The surface of 4-carboxymuconolactone decarboxylase covered by this nanobody is mostly helical. It joins a stretch near the target's N-terminus, a helix in the middle of the chain and the end of the C-terminal helix with its trailing loop, and it mixes aliphatic side chains with charges of both signs.

The target sequence is: MTDALYDRGLEIRRAVVGSAYVDKSLAEADDFTRPLQELITRYCWGDVWARPGLERRDRSLINLAMISALNRPHELKLHVRGALTNGVTRDEIREVLLQVAIYAGVPAALDSFRVAREVFAELDRNAAPATAG

The starting nanobody is: QVQLQESGGGLVQPGGSLRLSCAASGDTRSIEEWGWYRQSPGKQRELVATISRDGDIVHVYSVKGRFTISRENAKNAWYLQMNSLKPEDTGVYYCHAEYKLFGESWGQGTQVTVSS

The predicted pose of the binder on its target:
Amino acid sequence: MTDALYDRGLEIRRAVVGSAYVDKSLAEADDFTRPLQELITRYCWGDVWARPGLERRDRSLINLAMISALNRPHELKLHVRGALTNGVTRDEIREVLLQVAIYAGVPAALDSFRVAREVFAELDRNAAPATAG
Amino acid sequence: QVQLQESGGGLVQPGGSLRLSCAASGDTRSIEEWGWYRQSPGKQRELVATISRDGDIVHVYSVKGRFTISRENAKNAWYLQMNSLKPEDTGVYYCHAEYKLFGESWGQGTQVTVSS
Repeated sequence: MTDALYDRGLEIRRAVVGSAYVDKSLAEADDFTRPLQELITRYCWGDVWARPGLERRDRSLINLAMISALNRPHELKLHVRGALTNGVTRDEIREVLLQVAIYAGVPAALDSFRVAREVFAELDRNAAPATAG
Repeated sequence: QVQLQESGGGLVQPGGSLRLSCAASGDTRSIEEWGWYRQSPGKQRELVATISRDGDIVHVYSVKGRFTISRENAKNAWYLQMNSLKPEDTGVYYCHAEYKLFGESWGQGTQVTVSS
């Protein structure tokens, strides 16, 4: 059956955090994890992220701060890429993480800077082969 | 981005086999995930299988043991070997590529019909 909230949420989730991650998560879900995946897709993405009151880039900035403060490096890595996809700049990411250092603590911020730098390095790797010749 | 073209679809009897091919043109070096999706009539497009740049392979449960994704780096191509086909496998099959910043490319689709 079609669920409009779920369908909209899946669209937004794939656009922000990537189709490979999302589709694998849903394909690997079992009876234990499927309710959480449905809740995330329907309500995190289909409801909250879909609301017009904040732009997607602003929601990404907020998420970076919260995920950094909660010290969740795997989720932070995904959302750093998502933020860049939503038009957040690397300088803006630095500013968010500096805010985290003051209001949530330096250790969380240090780890979050490391994660962000890993993402930036991955993006900066030369997509073309070294000029062979 | 790249352009993707599927081939190998067709009509086949239950229990039969097909091999789908996806050929990529353009700059394929930014691709991080290679995949196959399918869309049955009246349903949403769904994942069938993926392979990552690191070699990790995922097949969805409904095709596990029957379908095999593979990739041929030298040809910028990937494949879906489909064995023991069932009528419920009928649909349009799309090859799919995802890039580092979650951009993606889709093929135009190839019809697979499994009927007696």

Residues are numbered sequentially along each chain, without an antibody numbering scheme. Every structure and binding effect described here is a computed estimate, presumably reasonable but never measured. Each mutant is built from the best design so far, the incumbent, and every change is in the nanobody.

The first mutant combines Glu98Arg and Phe102Glu, and its predicted engagement of the target is reduced relative to the starting design. In CDR3, Glu98 hydrogen-bonds to the backbone of target Ser19 and Ala20, while Phe102 rests against target Val16, Val17, Gly18 and Arg81. The mutant cannot be placed reliably. Reversing one charge and introducing another at a largely nonpolar site could each be responsible.

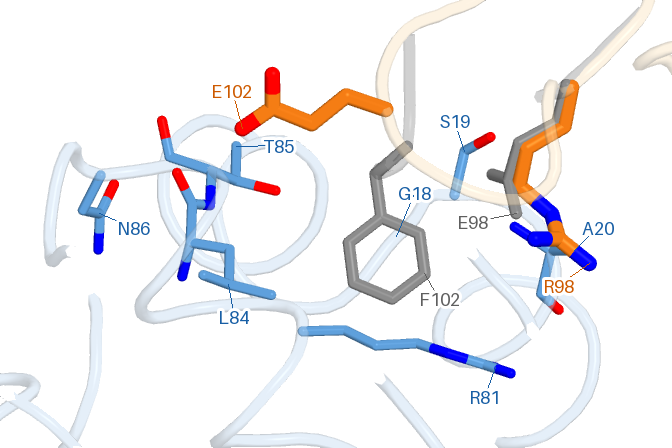
Glu98Arg and Phe102Glu, laid onto the earlier pose near target Ser19, Ala20 and Arg81, with old side chains gray, new ones orange and target residues blue. Here and below, any dashes link polar atoms that lie close in one sampled model; only those that persist from model to model count as bonds in the text.

The modeled complex suggests that Arg29Leu with Phe102Leu loosens binding versus the incumbent. Arg29, in CDR1, lies against target Ala128, and no dependable pose emerges for the mutant. Leucine keeps position 102 hydrophobic but may cover less than the ring does, although the change at 29 could equally be the cause.

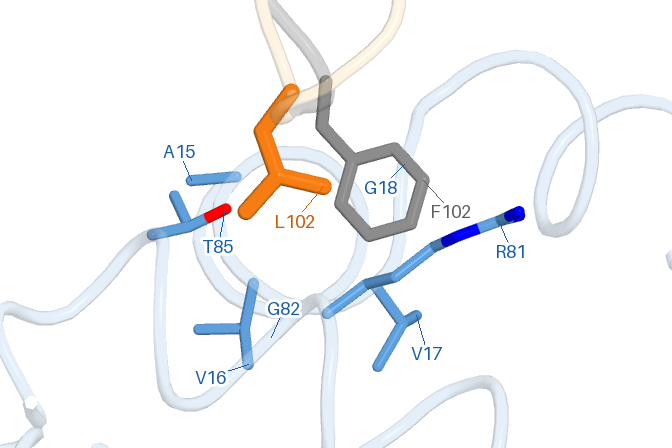
Phe102Leu, laid onto the earlier pose beside target Val16, Val17, Gly18 and Arg81.

Relative to the incumbent, Glu32Asp is predicted to weaken the association. This CDR1 glutamate has no consistent contact with the target, and the mutant's placement is uncertain, so the contacts do not explain the result.

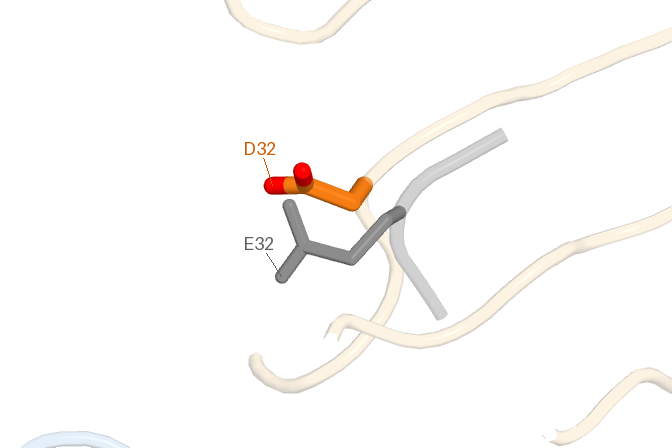
Glu32Asp, with no target residue near enough to be drawn.

With Glu33Asp and Val58Phe together, predicted engagement improves over the incumbent. The shorter acid at CDR1 position 33 still meets target Ala20 but gives up a salt bridge to target Lys24. In CDR2, Val58 reaches only Lys24, whereas phenylalanine extends along the target helix to Ala27 and Glu28. The wider nonpolar coverage plausibly outweighs the lost ion pair, though neither change is tested alone. Both are carried forward.

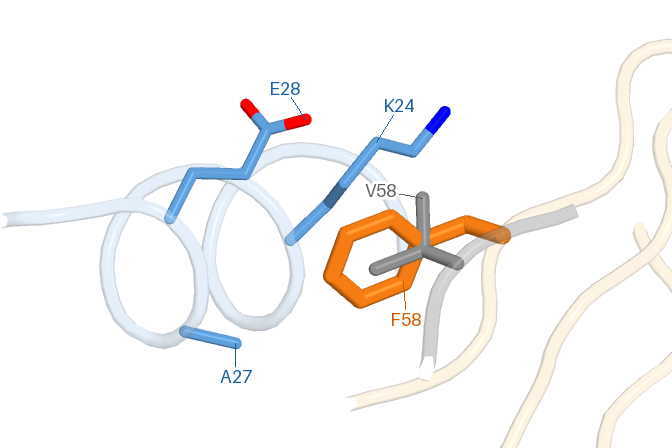
Val58Phe beside target Lys24, Ala27 and Glu28.

Modeling suggests that Asp33Tyr with Phe58His loosens binding greatly versus the new incumbent. The mutant has no trustworthy pose. Tyrosine may be too bulky beside target Ala20, or the smaller, more polar histidine may be a poor substitute for phenylalanine along target Lys24, Ala27 and Glu28.

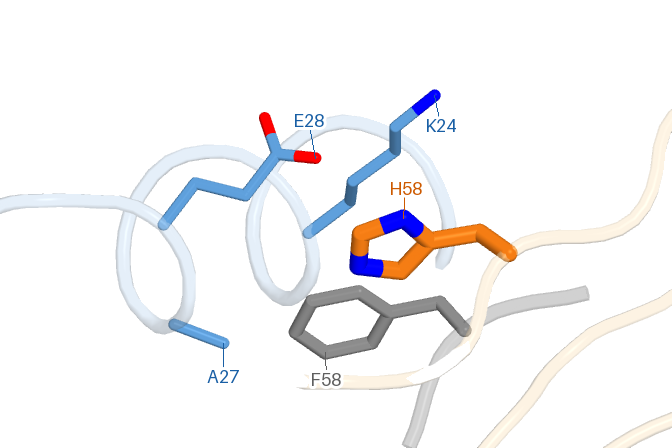
Phe58His beside target Lys24, Ala27 and Glu28.

Relative to the incumbent, Glu32Asp with Ser52Asp is predicted to strengthen the association. Asp32 forms a salt bridge with target Arg81 that Glu32 does not make, while position 52, in CDR2, has no lasting target contact as either residue. Since Glu32Asp alone fares worse in the starting design, any benefit from it seems to depend on Asp52 or on the changes at 33 and 58. Both aspartates are carried forward.

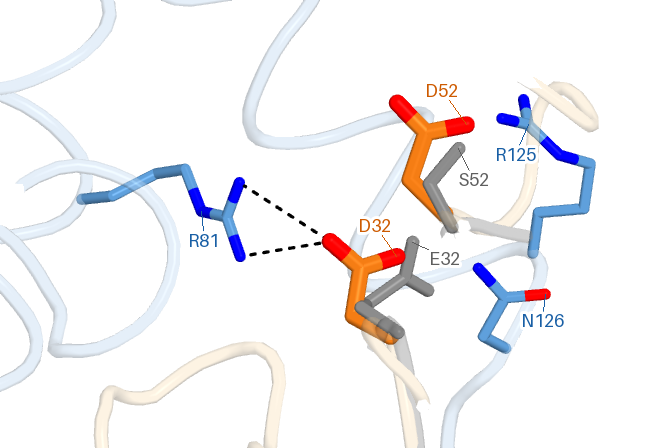
Glu32Asp and Ser52Asp, with target Arg81, Arg125 and Asn126.

For His96Thr with Glu98Gln, predicted engagement falls far below that of the incumbent. His96, in CDR3, only grazes target Arg14 and Ser19, whereas Glu98 is hydrogen-bonded to the target backbone. The mutant cannot be positioned with confidence. Glutamine has nearly the shape of glutamate but is a weaker acceptor for backbone NH groups, a likely explanation that does not exclude a role for position 96.

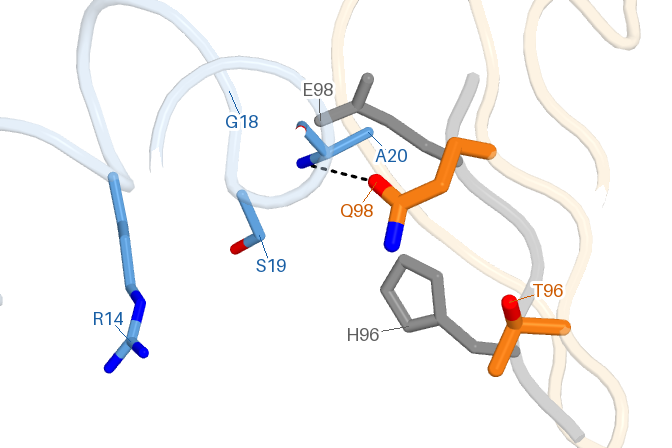
His96Thr and Glu98Gln near target Arg14, Gly18, Ser19 and Ala20.

The modeled complex suggests that Ser30Ala leaves binding about where the incumbent has it. This CDR1 serine brushes target Asn126, and alanine makes no regular contact, so the hydroxyl appears to contribute little. Ser30 stays.

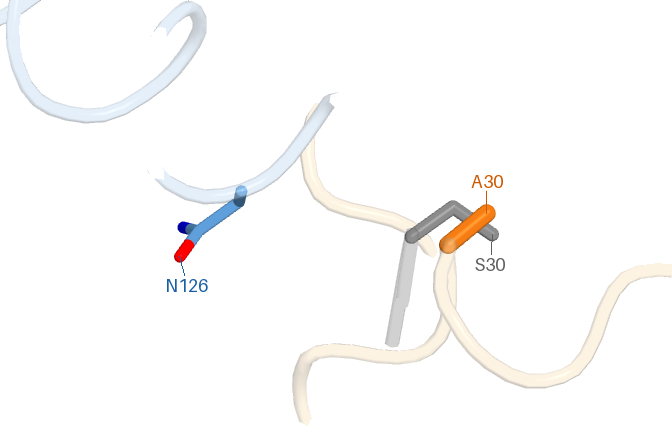
Ser30Ala near target Asn126.

Relative to the incumbent, Glu98Tyr is predicted to weaken the association severely. No reliable pose remains, and here the loss belongs to position 98 alone. Target Ser19 and Ala20 lie at the start of a helix, where exposed backbone NH groups suit a carboxylate. Tyrosine, like arginine and glutamine before it, lacks that group, which probably explains the pattern.

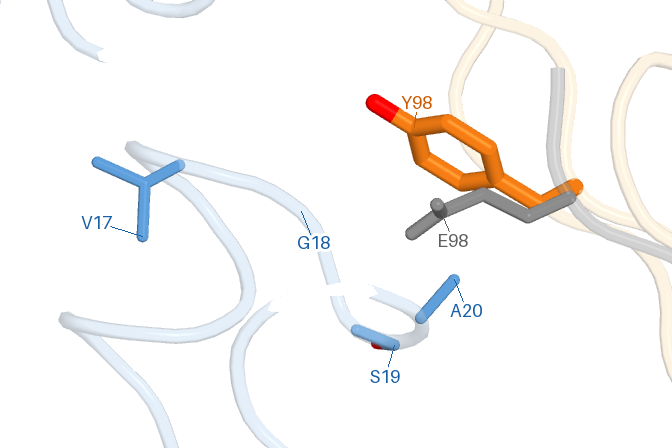
Glu98Tyr beside target Val17, Gly18, Ser19 and Ala20.

With Lys100Leu, computed engagement is improved relative to the incumbent. In CDR3, Lys100 lies against target Glu122, Leu123 and Asn126, and makes a backbone hydrogen bond with target Arg81. Leucine keeps that bond and the contacts with Glu122 and Leu123, and trades Asn126 for packing against Arg81. A neutral, branched side chain probably suits Leu123 and avoids placing a positive charge near the arginine. Leu100 is carried forward.

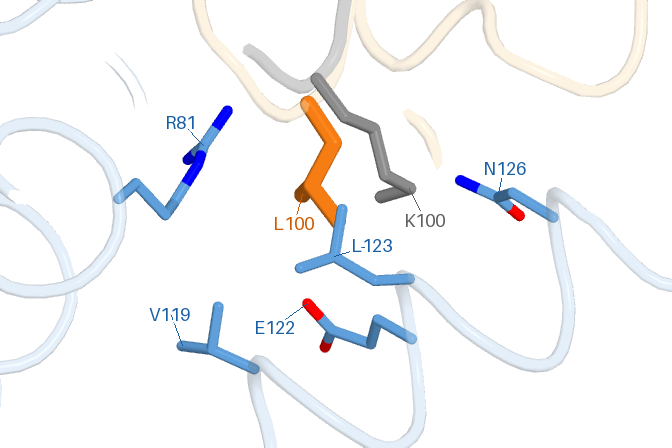
Lys100Leu among target Arg81, Val119, Glu122, Leu123 and Asn126.

The model suggests that Arg29Lys with Tyr99Arg loosens binding versus the incumbent. Arg29 rests on target Ala128 and hydrogen-bonds to its backbone, whereas lysine merely skims target Asn126. In CDR3, Tyr99 lightly touches target Arg81, and arginine there finds no stable partner. Nanobody Leu101 gains packing against target Thr85, but Glu98 loses packing against target Ala20, and Leu100 loses its bond to Arg81 and its contact with target Glu122. These shifts suggest a disturbed CDR3, perhaps because Arg99 brings like charge near Arg81.

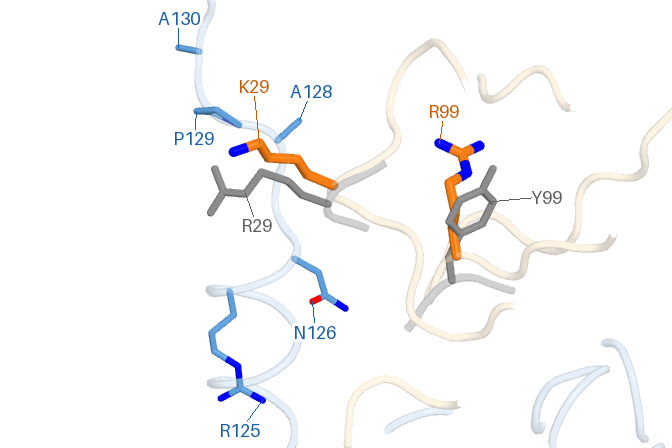
Arg29Lys and Tyr99Arg, with target Asn126, Ala128 and Pro129.

Relative to the incumbent, Arg29His with Asp32Ala is not predicted to alter the association appreciably. Histidine hydrogen-bonds to the backbone of target Asn126 instead of Ala128 and lies along Asn126, Ala127 and Ala128. Ala32 gives up the salt bridge and only grazes target Arg81. Nanobody Arg53 and Leu100 both gain contact with Asn126, while Leu100 stops packing against Arg81. Gains and losses may cancel, or the salt bridge may be worth little. Neither change is kept.

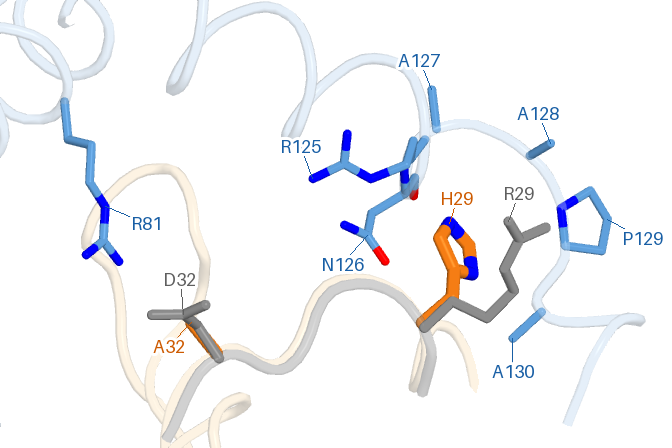
Arg29His and Asp32Ala, with target Arg81, Asn126, Ala127 and Ala128.

Predicted engagement with Arg29Asn is comparable to that of the incumbent. Asparagine loses the hydrogen bond to target Ala128 and makes only glancing contact with target Asn126, Ala128 and Ala130. The arginine's hold on this loop therefore seems dispensable, which points tentatively to the accompanying changes as the cause of the losses seen with Arg29Leu and Arg29Lys. Arg29 stays.

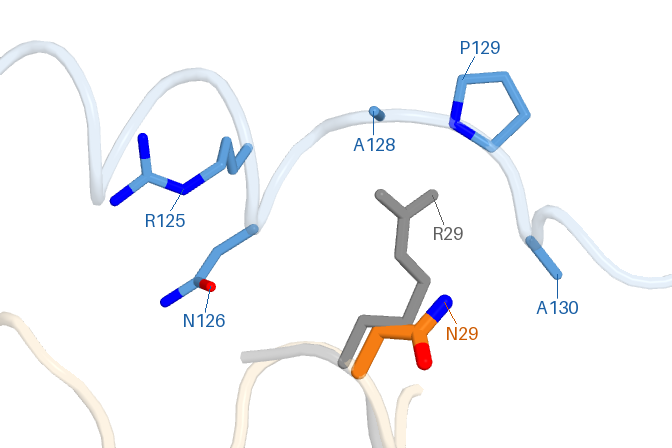
Arg29Asn near target Asn126, Ala128 and Ala130.

The modeled complex suggests that Ser30Gly with Leu100Ile leaves binding essentially unchanged versus the incumbent. Glycine brushes target Asn126 just as serine does. Isoleucine keeps the backbone bond with target Arg81 and the contact with target Leu123, but packs against Asn126 in place of Arg81 and Glu122. Either aliphatic isomer appears to fit, and the incumbent stands.

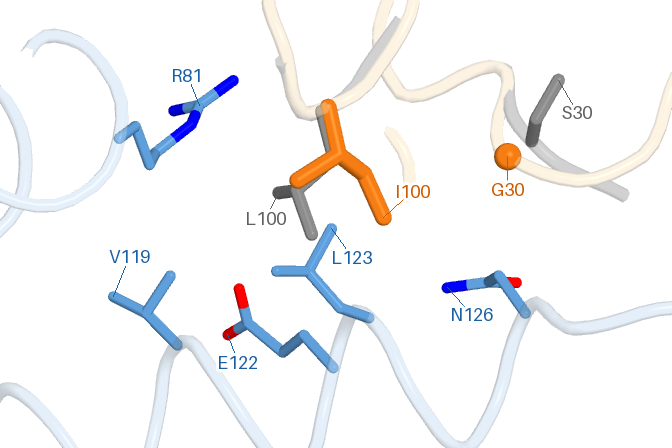
Ser30Gly and Leu100Ile, with target Arg81, Glu122, Leu123 and Asn126.

Relative to the incumbent, Leu101Ile makes little difference to the predicted association. Both side chains at this CDR3 position sit against target Leu84 and Leu123. Isoleucine adds packing against target Thr85, and the backbone hydrogen bond with Thr85 passes from position 101 to nanobody Phe102. The patch seems to accept either branching pattern, and Leu101 stays.

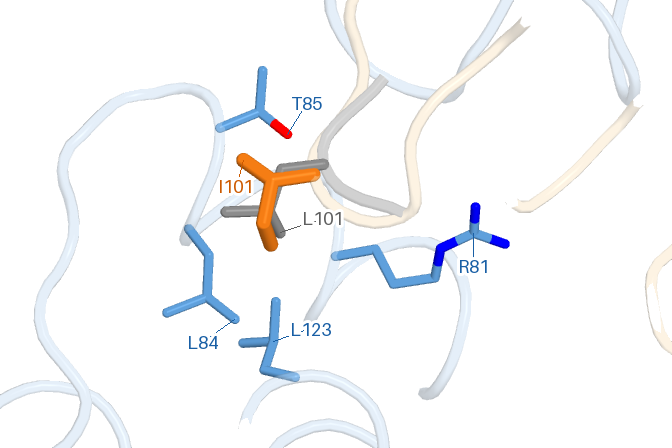
Leu101Ile against target Leu84, Thr85 and Leu123.

The best design overall is the Lys100Leu mutant, which carries Glu32Asp, Glu33Asp, Ser52Asp, Val58Phe and Lys100Leu. It is predicted to bind far better than the starting nanobody, although its modeled interface is only moderately certain.

Its sequence is: QVQLQESGGGLVQPGGSLRLSCAASGDTRSIDDWGWYRQSPGKQRELVATIDRDGDIFHVYSVKGRFTISRENAKNAWYLQMNSLKPEDTGVYYCHAEYLLFGESWGQGTQVTVSS

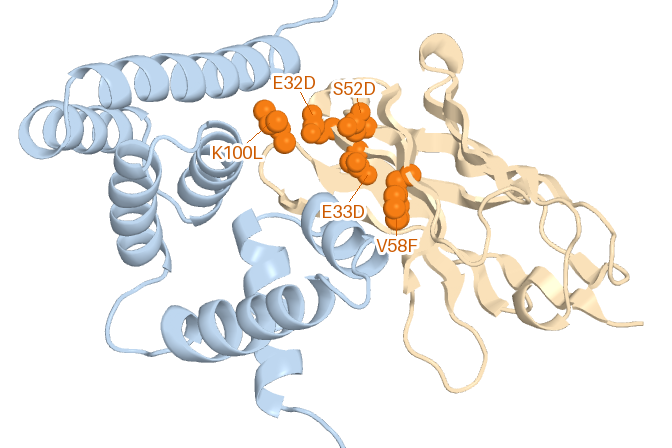
The whole final complex, with the target pale blue, the nanobody pale orange and the side chains that differ from the start as orange spheres.

The predictions favor a binder that presents a carboxylate, here Glu98, to the backbone of target Ser19 and Ala20, followed by a hydrophobic CDR3 tip. That tip has leucine or isoleucine at 100 and 101 against target Leu123 and Leu84, and phenylalanine at 102 over target Val16, Val17 and Gly18. They also favor Phe58 along target Lys24, Ala27 and Glu28, and aspartates at 32, 33 and 52, with Asp32 facing target Arg81, although these enter only in pairs. Nanobody Tyr37 and Leu47 meet target Asp23, and Glu104 bonds to target Ser19, but none is varied. Positions 29 and 30 appear tolerant. The clearest thing to avoid is replacing Glu98, and lysine at 100 is less favored than leucine. On the weaker evidence of paired changes, the predictions also discourage removing the ring at 102, placing arginine at 99, and combining tyrosine at 33 with histidine at 58.